User: The target is a hemerythrin-like domain-containing protein from Finegoldia, possibly just one domain: MDSILVLEKEHENISKIIDLMKEKSIEFINSKNINVEFVKSLIFILKEYADKFHHRKEEEILFKKMQEDLGRIGQVMILNGMLVEHEIARGLIFDLGQSIKAYENDKSDENFVEVIGNLMGYRRHLQKHIEKENTVIYPYGKKNLSKERLKEVEDETIKFLEENKELHDDLMKKIEELFNM
The starting binder is a nanobody, numbered sequentially along its chain: EVQLVESGGGLVQPGGSLRLSCAASGFMFNIFSMSWVRQAPGKGLEWIGRISFKGTTSYNPSLKSLVTISRDNSKNTLYLQMNSLRAEDTATYYCARYYSYFDDESEDGVDDAEYWGQGTTVTVSS

The predicted pose of the binder on its target:
Amino acid sequence: MDSILVLEKEHENISKIIDLMKEKSIEFINSKNINVEFVKSLIFILKEYADKFHHRKEEEILFKKMQEDLGRIGQVMILNGMLVEHEIARGLIFDLGQSIKAYENDKSDENFVEVIGNLMGYRRHLQKHIEKENTVIYPYGKKNLSKERLKEVEDETIKFLEENKELHDDLMKKIEELFNM
Amino acid sequence: EVQLVESGGGLVQPGGSLRLSCAASGFMFNIFSMSWVRQAPGKGLEWIGRISFKGTTSYNPSLKSLVTISRDNSKNTLYLQMNSLRAEDTATYYCARYYSYFDDESEDGVDDAEYWGQGTTVTVSS
């Protein structure tokens, strides 16, 4: 199993979700109404899939090895780069949750705009984040980690996927349902 | 639109059992915590219990020996099993949905429910 290909496949799934966020934002603007249930479902999926399943797997496996083994450059890339970007993404999910709750309670233009702004902010942040990981971070790790450490990444990824198979299958069904909303 | 429709109420004798159902539609049922609440005639709302999206339950301590809450996410249905029914269990029974996908803590009680059904009436009488 190639763990980087697994992570890149997860990026493809996340990219489809954030593209849907744009399409739904256009619908919401045209109708002057936010589908609150879509946004609540989206937040659950971003938290459980993009954050807990994808980003934390990176943090605990590949990024941990890069941080430990690849000297100052690895530490800067991970601690000052990717982990900070993951925390920013978590904050954007939180902000989206707060804004949809406010909108549900008061459907003013101000609250409408905050929801749209958070959707587009998360989308832009994740697009840039995924591009950096695919084109810079993952290739650097693959090139510079030892074969032994890459093997550890593969073994730990397999274990993670096995331990979380039911969760993953359930999340895929929830993602499919989101696209049908 | 979010809809919660209770069913299964009716007349039952003391000591009997009854299973109530709540059919959910208009939302992704399998990501929300759900609860049952009842209101006896002339009384306030009484929280019965809650079930998380993962199936973890929490019950009103005074009722926990009498009730079981379950869910079938494939059928978008919430259930309340009640046993050894007494006259004081006569009430209108409501299912409710909580806003829990950002909370890492269970929300118990009636104040945190965001959507309610129309209710189904249970009468326990000989």
């Amino acid at each position: 199993m190639d763990s980087i290909l697994v992570l890149e496949k997860e990026h493809e799934n996340i990219s489809k979700i954030i593209d849907l966020m744009k399409e739904k934002s256009i619908e919401f603007i045209n109708s002057k109404n936010i589908n609150v249930e879509f946004v609540k479902s989206l937040i659950f999926i971003l938290k459980e899939y993009a954050d807990k399943f994808h980003h934390r797997k990176e943090e605990e496996i590949l990024f941990k090895k890069m941080q430990e083994d690849l000297g100052r450059i690895g530490q800067v890339m991970i601690l000052n780069g990717m982990l900070v970007e993951h925390e920013i993404a978590r904050g954007l999910i939180f902000d989206l949750g707060q804004s949809i709750k406010a909108y549900e309670n008061d459907k003013s233009d101000e609250n409408f705009v905050e929801v749209i702004g958070n959707l587009m902010g998360y989308r832009r942040h994740l697009q840039k984040h995924i591009e950096k990981e695919n084109t810079v971070i993952y290739p650097y790790g693959k090139k510079n980690l030892s074969k032994e450490r890459l093997k550890e990444v593969e073994d730990e990824t397999i274990k993670f996927l096995e331990e979380n198979k039911e969760l993953h299958d359930d999340l895929m069904k929830k993602i499919e349902e989101l696209f049908n909303m | 639109e979010v809809q919660l429709v209770e069913s299964g109420g009716g007349l039952v004798q003391p000591g009997g059992s009854l299973r109530l159902s709540c059919a959910a539609s208009g939302f992704m049922f399998n990501i929300f915590s759900m609860s049952w609440v009842r209101q006896a005639p002339g009384k306030g709302l009484e929280w019965i219990g809650r079930i998380s999206f993962k199936g973890t339950t929490s019950y009103n301590p005074s009722l926990k020996s009498l009730v079981t809450i379950s869910r079938d996410n494939s059928k978008n249905t919430l259930y309340l099993q009640m046993n050894s029914l007494r006259a004081e269990d006569t009430a209108t029974y409501y299912c409710a949905r909580y806003y829990s996908y950002f909370d890492d803590e269970s929300e118990d009680g009636v104040d945190d429910a965001e959507y309610w059904g129309q209710g189904t009436t249970v009468t326990v009488s000989s």
Where does it sit?

Expert: On a mostly helical surface, centred on target residues Glu37 to Lys47 and flanked by Glu104 and Lys174. All the structures and binding effects discussed here are computed predictions rather than measurements.

User: The first mutant is Phe102Tyr, in CDR3, where the phenylalanine rests against target Lys47, Phe94 and Gly97. Is it an improvement or a regression?

Expert: Neither; predicted binding is on par, so the start remains the current lead. Tyrosine keeps only the Lys47 contact, suggesting the others contribute little.

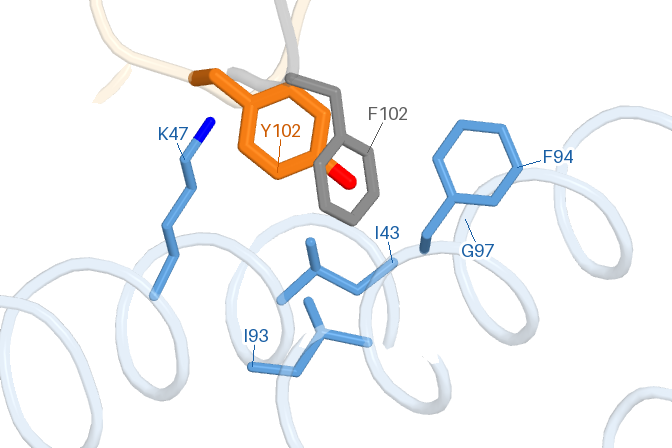
Phe102Tyr, old side chain gray and new orange, with target residues including Lys47, Phe94 and Gly97 in blue. Dashes in these pictures mark polar contacts in a single prediction; some don't hold up in repeat predictions, and the text doesn't count them.

User: In CDR1, Asn30 lies against target Lys174. How is binding affected by Asn30Gly?

Expert: Positively, in the prediction, and this becomes the current lead. Glycine only grazes Lys174; its small size or backbone freedom may help the loop settle.

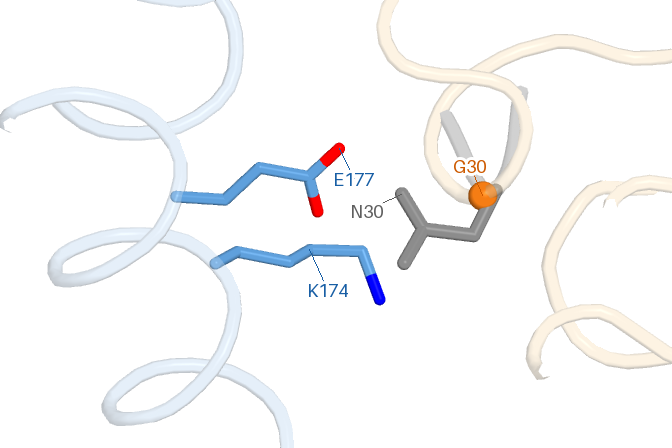
Asn30Gly beside target Lys174 and Glu177.

User: CDR3's Tyr99 contacts target Lys40 and Lys101. Does Tyr99Ser sacrifice binding strength?

Expert: No, predicted strength is preserved, though the replacement is not kept. A backbone hydrogen bond links the serine to Lys40, and the ring seems dispensable.

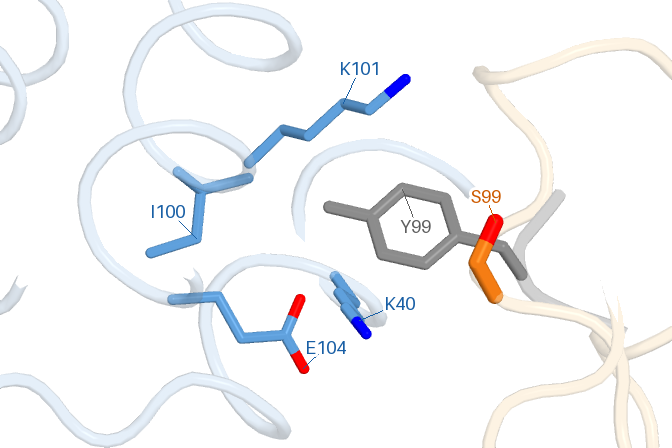
Tyr99Ser with target Lys40, Ile100, Lys101 and Glu104.

User: CDR1's Ile31 nestles among target Ser41, Phe44 and Lys174. Is Ile31Asn a worse binder than the current lead?

Expert: Yes, it is predicted to bind far worse, and no reliable bound arrangement emerges. A polar amide probably cannot replace the hydrocarbon against Phe44.

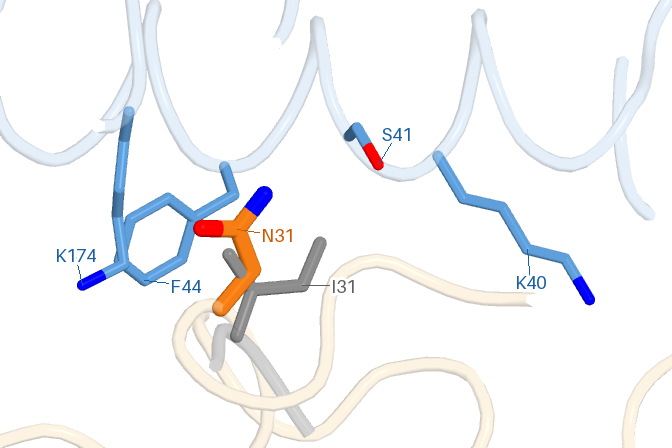
Ile31Asn among target Ser41, Phe44 and Lys174.

User: Binder Tyr99 meets target Lys40 and Lys101, while binder Tyr101 brushes target Phe44 and Lys47. Is Tyr99Ser + Tyr101Trp an improvement or a regression?

Expert: Neither; it is modelled on par with the current lead, which stays. Serine skims target Lys40, and tryptophan lies against Lys40 and Ile43, so another aromatic ring appears acceptable there.

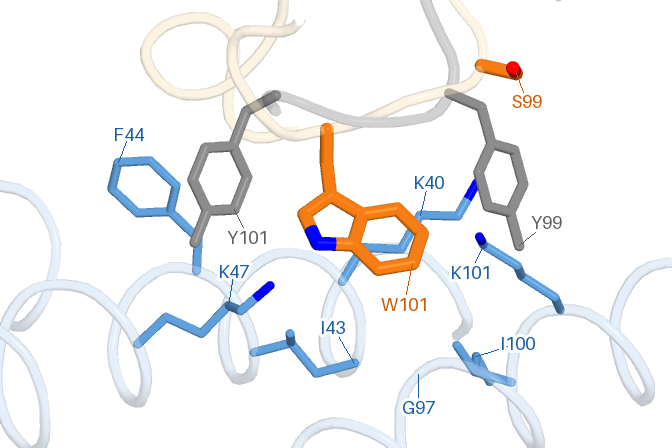
Tyr99Ser + Tyr101Trp with target Lys40, Ile43, Phe44 and Lys47.

User: CDR1's Met28 sits against target Ser41, Lys174, Glu177 and Leu178, and CDR3's Tyr115 just reaches target Glu37 and Glu104. How does Met28Tyr + Tyr115Asn affect binding?

Expert: Very negatively, by prediction, leaving no trustworthy pose. A rigid ring may fit poorly where flexible methionine lay, but either replacement could be responsible.

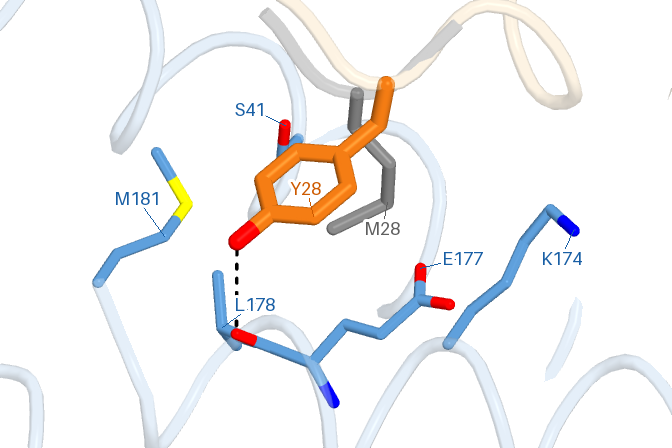
Met28Tyr among target Ser41, Lys174, Glu177 and Leu178.

User: Binder Gly30 grazes target Lys174, and CDR3's Glu114 forms a salt bridge with target Lys40. Does Gly30Trp + Glu114Thr sacrifice strength?

Expert: Yes, a great deal of predicted strength is lost, and the binder's placement becomes uncertain. Crowding at position 30 and the missing charge at 114 are both plausible causes.

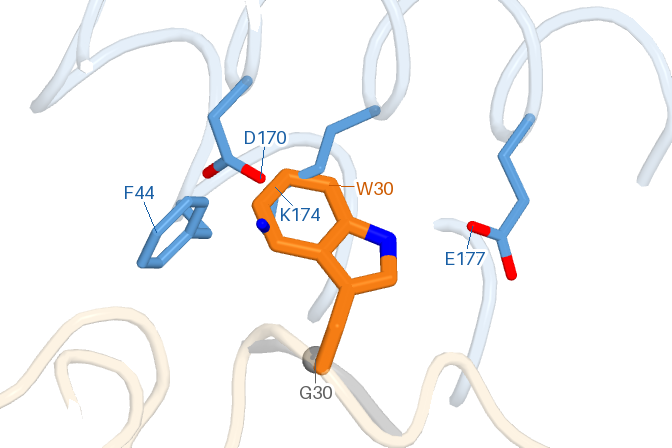
Gly30Trp laid onto the earlier design's pose, near target Phe44, Asp170, Lys174 and Glu177.

User: Met28His alone changes the residue touching target Ser41, Lys174, Glu177 and Leu178. Is that a worse binder?

Expert: Yes, far worse in the prediction, with no dependable pose. This spot seems to suit a pliable nonpolar chain, which neither histidine nor tyrosine offers.

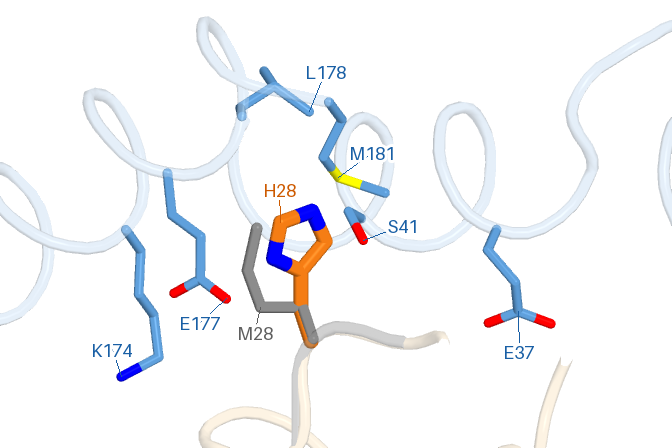
Met28His overlaid on the earlier design's pose, with target Ser41, Lys174, Glu177 and Leu178.

User: Binder Ile31 touches target Ser41, Phe44 and Lys174, and CDR2's Phe53 also meets Phe44. Is Ile31Asp + Phe53Tyr an improvement or a regression?

Expert: A large predicted regression, without a convincing complex. Burying a charge beside Phe44 is probably costly, in keeping with Ile31Asn, though the effect of Phe53Tyr cannot be separated.

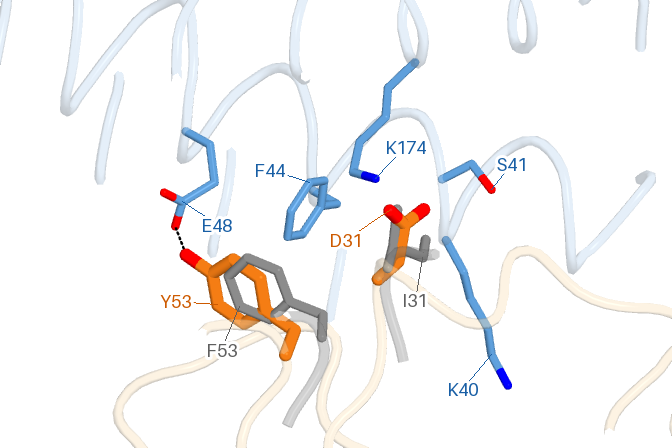
Ile31Asp + Phe53Tyr around target Ser41, Phe44 and Lys174.

User: In the current lead, which carries Gly30, Phe102 leans on target Lys47. How does Phe102Tyr affect binding here?

Expert: It doesn't really, according to the prediction, and it is not kept. The ring's contact moves to target Ile43, and the hydroxyl apparently adds nothing.

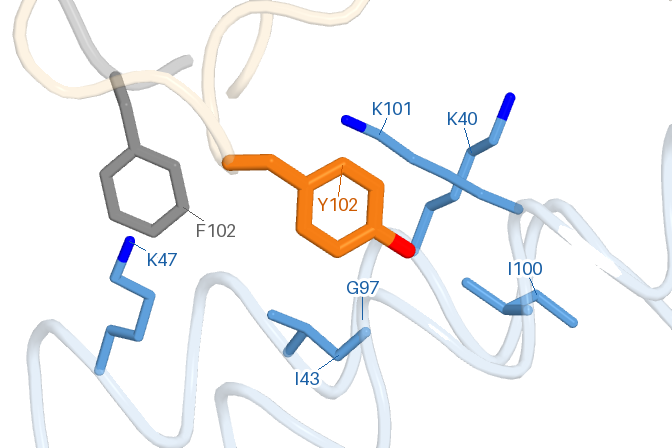
Phe102Tyr near target Ile43 and Lys47, with the old binder laid onto the new pose.

User: Phe102Gly removes that ring from target Lys47 altogether. Does it sacrifice strength?

Expert: No, predicted strength improves, and Gly102 joins Gly30 in the current lead. Glycine lightly touches target Phe44, while binder Tyr99 leaves target Lys101. These contacts don't explain the gain; perhaps a more flexible CDR3 seats better.

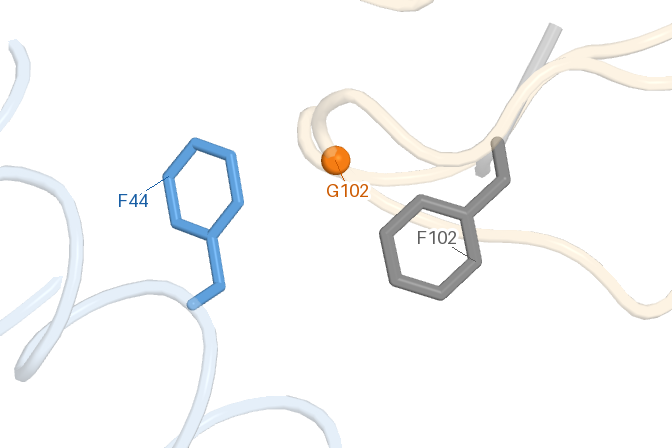
Phe102Gly near target Phe44, with the old binder laid onto the new pose.

User: CDR3's Arg97 forms a salt bridge with target Glu37, close to the like charge of target Lys40. Is Arg97Ser a worse binder?

Expert: Yes, it is expected to bind far worse. Serine makes no stable target contact. Binder Tyr101 picks up target Ile100 and Lys101, and binder Tyr115 hydrogen-bonds to Glu37, but these apparently cannot replace the bridge.

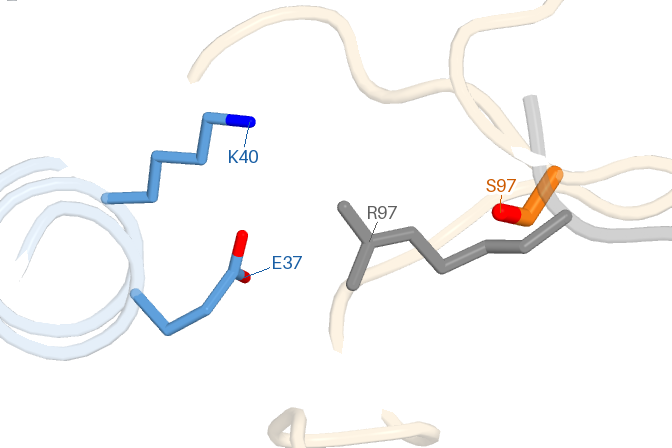
Arg97Ser with target Glu37 and Lys40.

User: Binder Tyr101 now rests on target Lys40 and Ile43. Is Tyr101Asp an improvement or a regression?

Expert: A predicted regression. Aspartate forms a salt bridge with target Lys47, and binder Tyr99 regains target Lys101. Covering Ile43 and the hydrocarbon stem of Lys40 is probably worth more.

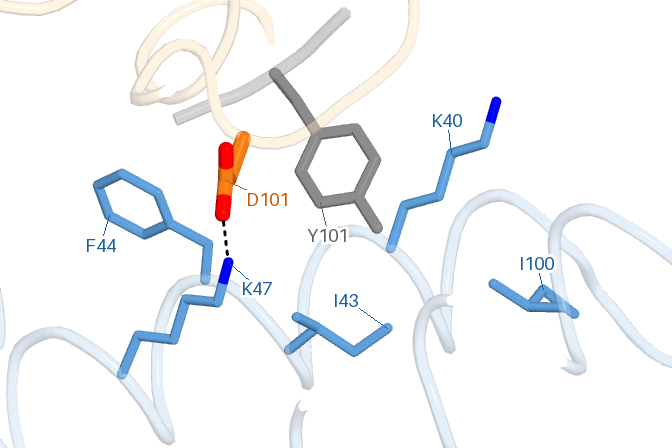
Tyr101Asp with target Lys40, Ile43 and Lys47.

User: In CDR3, Ala113 has no lasting target contact, while Glu114 pairs with target Lys40 near negatively charged target Glu104. How is binding affected by Ala113Leu + Glu114Asp?

Expert: Positively, as computed, and both enter the current lead. Leucine has no consistent partner on the target, and aspartate loses the salt bridge while staying near Glu104. The contacts leave the gain unexplained, and neither replacement can take sole credit.

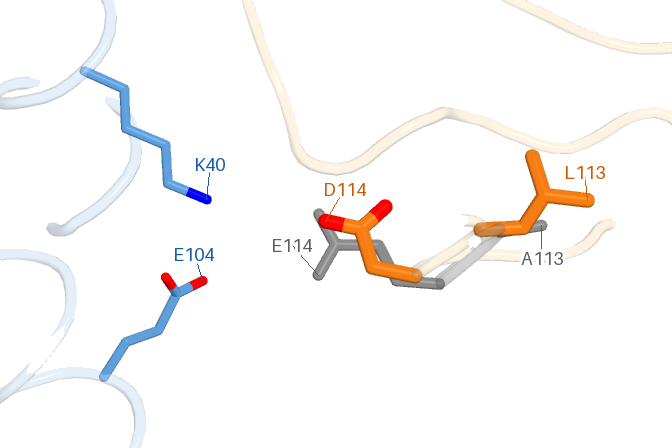
Ala113Leu + Glu114Asp with target Lys40 and Glu104.

User: Binder Tyr101 still covers target Lys40 and Ile43. Does Tyr101Asp sacrifice strength in this background?

Expert: Yes, predicted strength falls. Aspartate now touches target Gly97, and binder Asp103 switches its salt bridge from target Lys52 to Lys47. Hydrogen bonds join binder Tyr99 to target Glu104 and, through backbone, binder Ser100 to target Lys40. Even with fewer like charges close together, the ring seems to be missed.

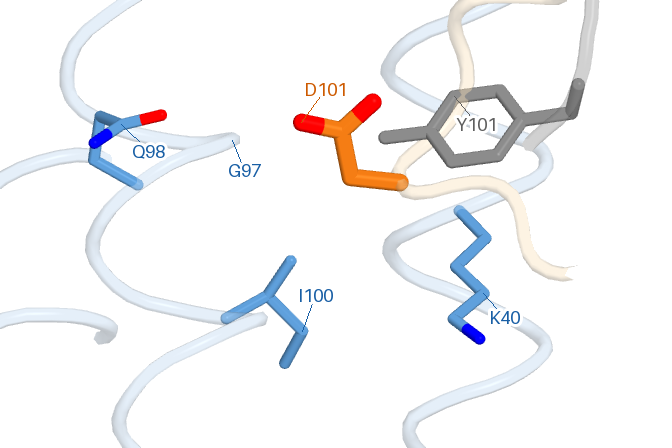
Tyr101Asp near target Lys40 and Gly97, with the old binder laid onto the new pose.

User: Tyr101Gln puts a neutral amide in place of that ring on target Lys40 and Ile43. Is it a worse binder?

Expert: Yes, it is modelled to bind worse. Glutamine lies along Lys40 and hydrogen-bonds to its backbone, and binder Tyr99 gains target Lys40, Lys101 and Glu104. The Ile43 contact goes, as with aspartate, suggesting that lost nonpolar packing matters regardless of charge.

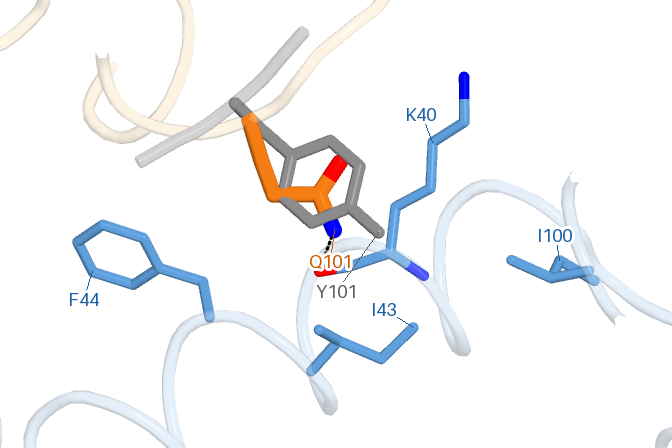
Tyr101Gln with target Lys40, Ile43, Phe44 and Ile100.

User: Binder Arg97 still pairs with target Glu37, near target Lys40. Is Arg97Gln an improvement or a regression?

Expert: A large regression in predicted binding. Glutamine finds no steady partner on the target, and binder Asp103 loses its bridge to target Lys52. Together with Arg97Ser, this points to a need for arginine's charge and reach.

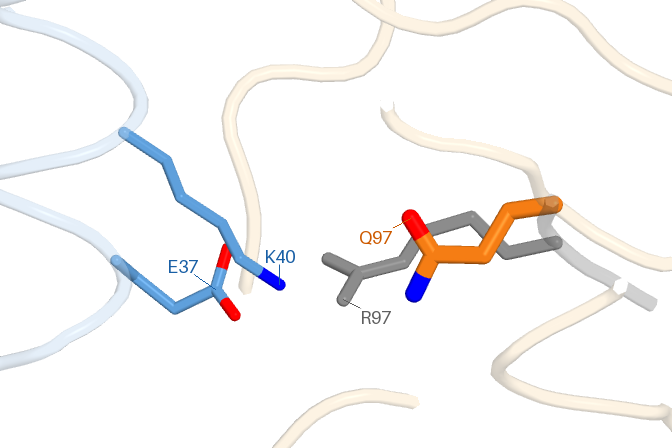
Arg97Gln with target Glu37 and Lys40.

User: Binder Asp114 sits near the like charge of target Glu104. How does Asp114Ile affect binding?

Expert: Negatively, in the prediction. Isoleucine makes no persistent target contact, although binder Tyr99 gains target Lys40 and a hydrogen bond to Glu104. The contacts offer no clear cause; aspartate may support the loop's shape or attract Lys40 from a distance.

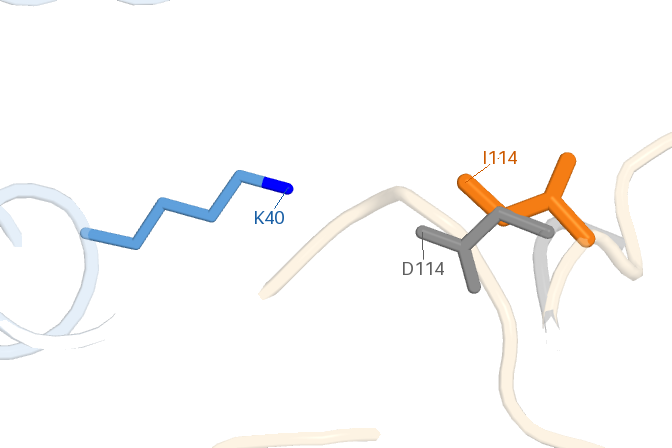
Asp114Ile near target Lys40.

User: Which design comes out best overall?

Expert: Asn30Gly + Phe102Gly + Ala113Leu + Glu114Asp, which is predicted to bind far better than the start and has a confidently modelled interface: EVQLVESGGGLVQPGGSLRLSCAASGFMFGIFSMSWVRQAPGKGLEWIGRISFKGTTSYNPSLKSLVTISRDNSKNTLYLQMNSLRAEDTATYYCARYYSYGDDESEDGVDDLDYWGQGTTVTVSS

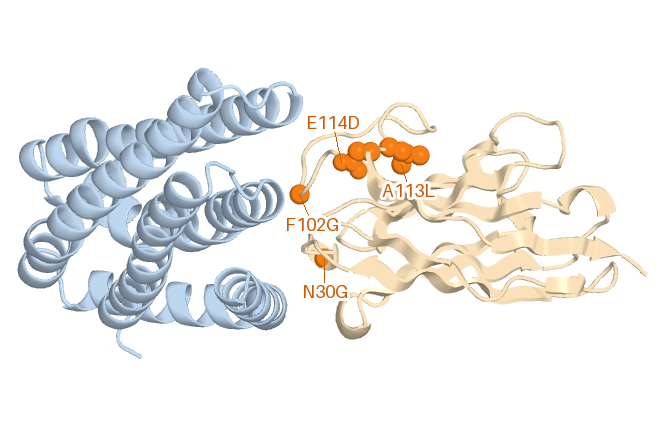
The final complex, target pale blue and binder pale orange, with side chains that differ from the start as orange spheres.

User: What does this target want from a binder?

Expert: The predictions favor nonpolar packing alongside a well-placed salt bridge. That means flexible Met28 against target Lys174 and Leu178, hydrophobic Ile31 against target Phe44, an aromatic at binder position 101 over target Lys40 and Ile43, and Arg97 reaching target Glu37. Binder Phe53 also covers Phe44, though it is never changed alone.

Around that core, they favor glycine at binder positions 30 and 102, and Leu113 together with Asp114, while position 99 tolerates serine. They disfavor rings at 28, polar or charged replacements at 31, aspartate or glutamine at 101, shorter neutral residues at 97 and isoleucine at 114. Extra contacts elsewhere do not reliably make up for losing the core ones.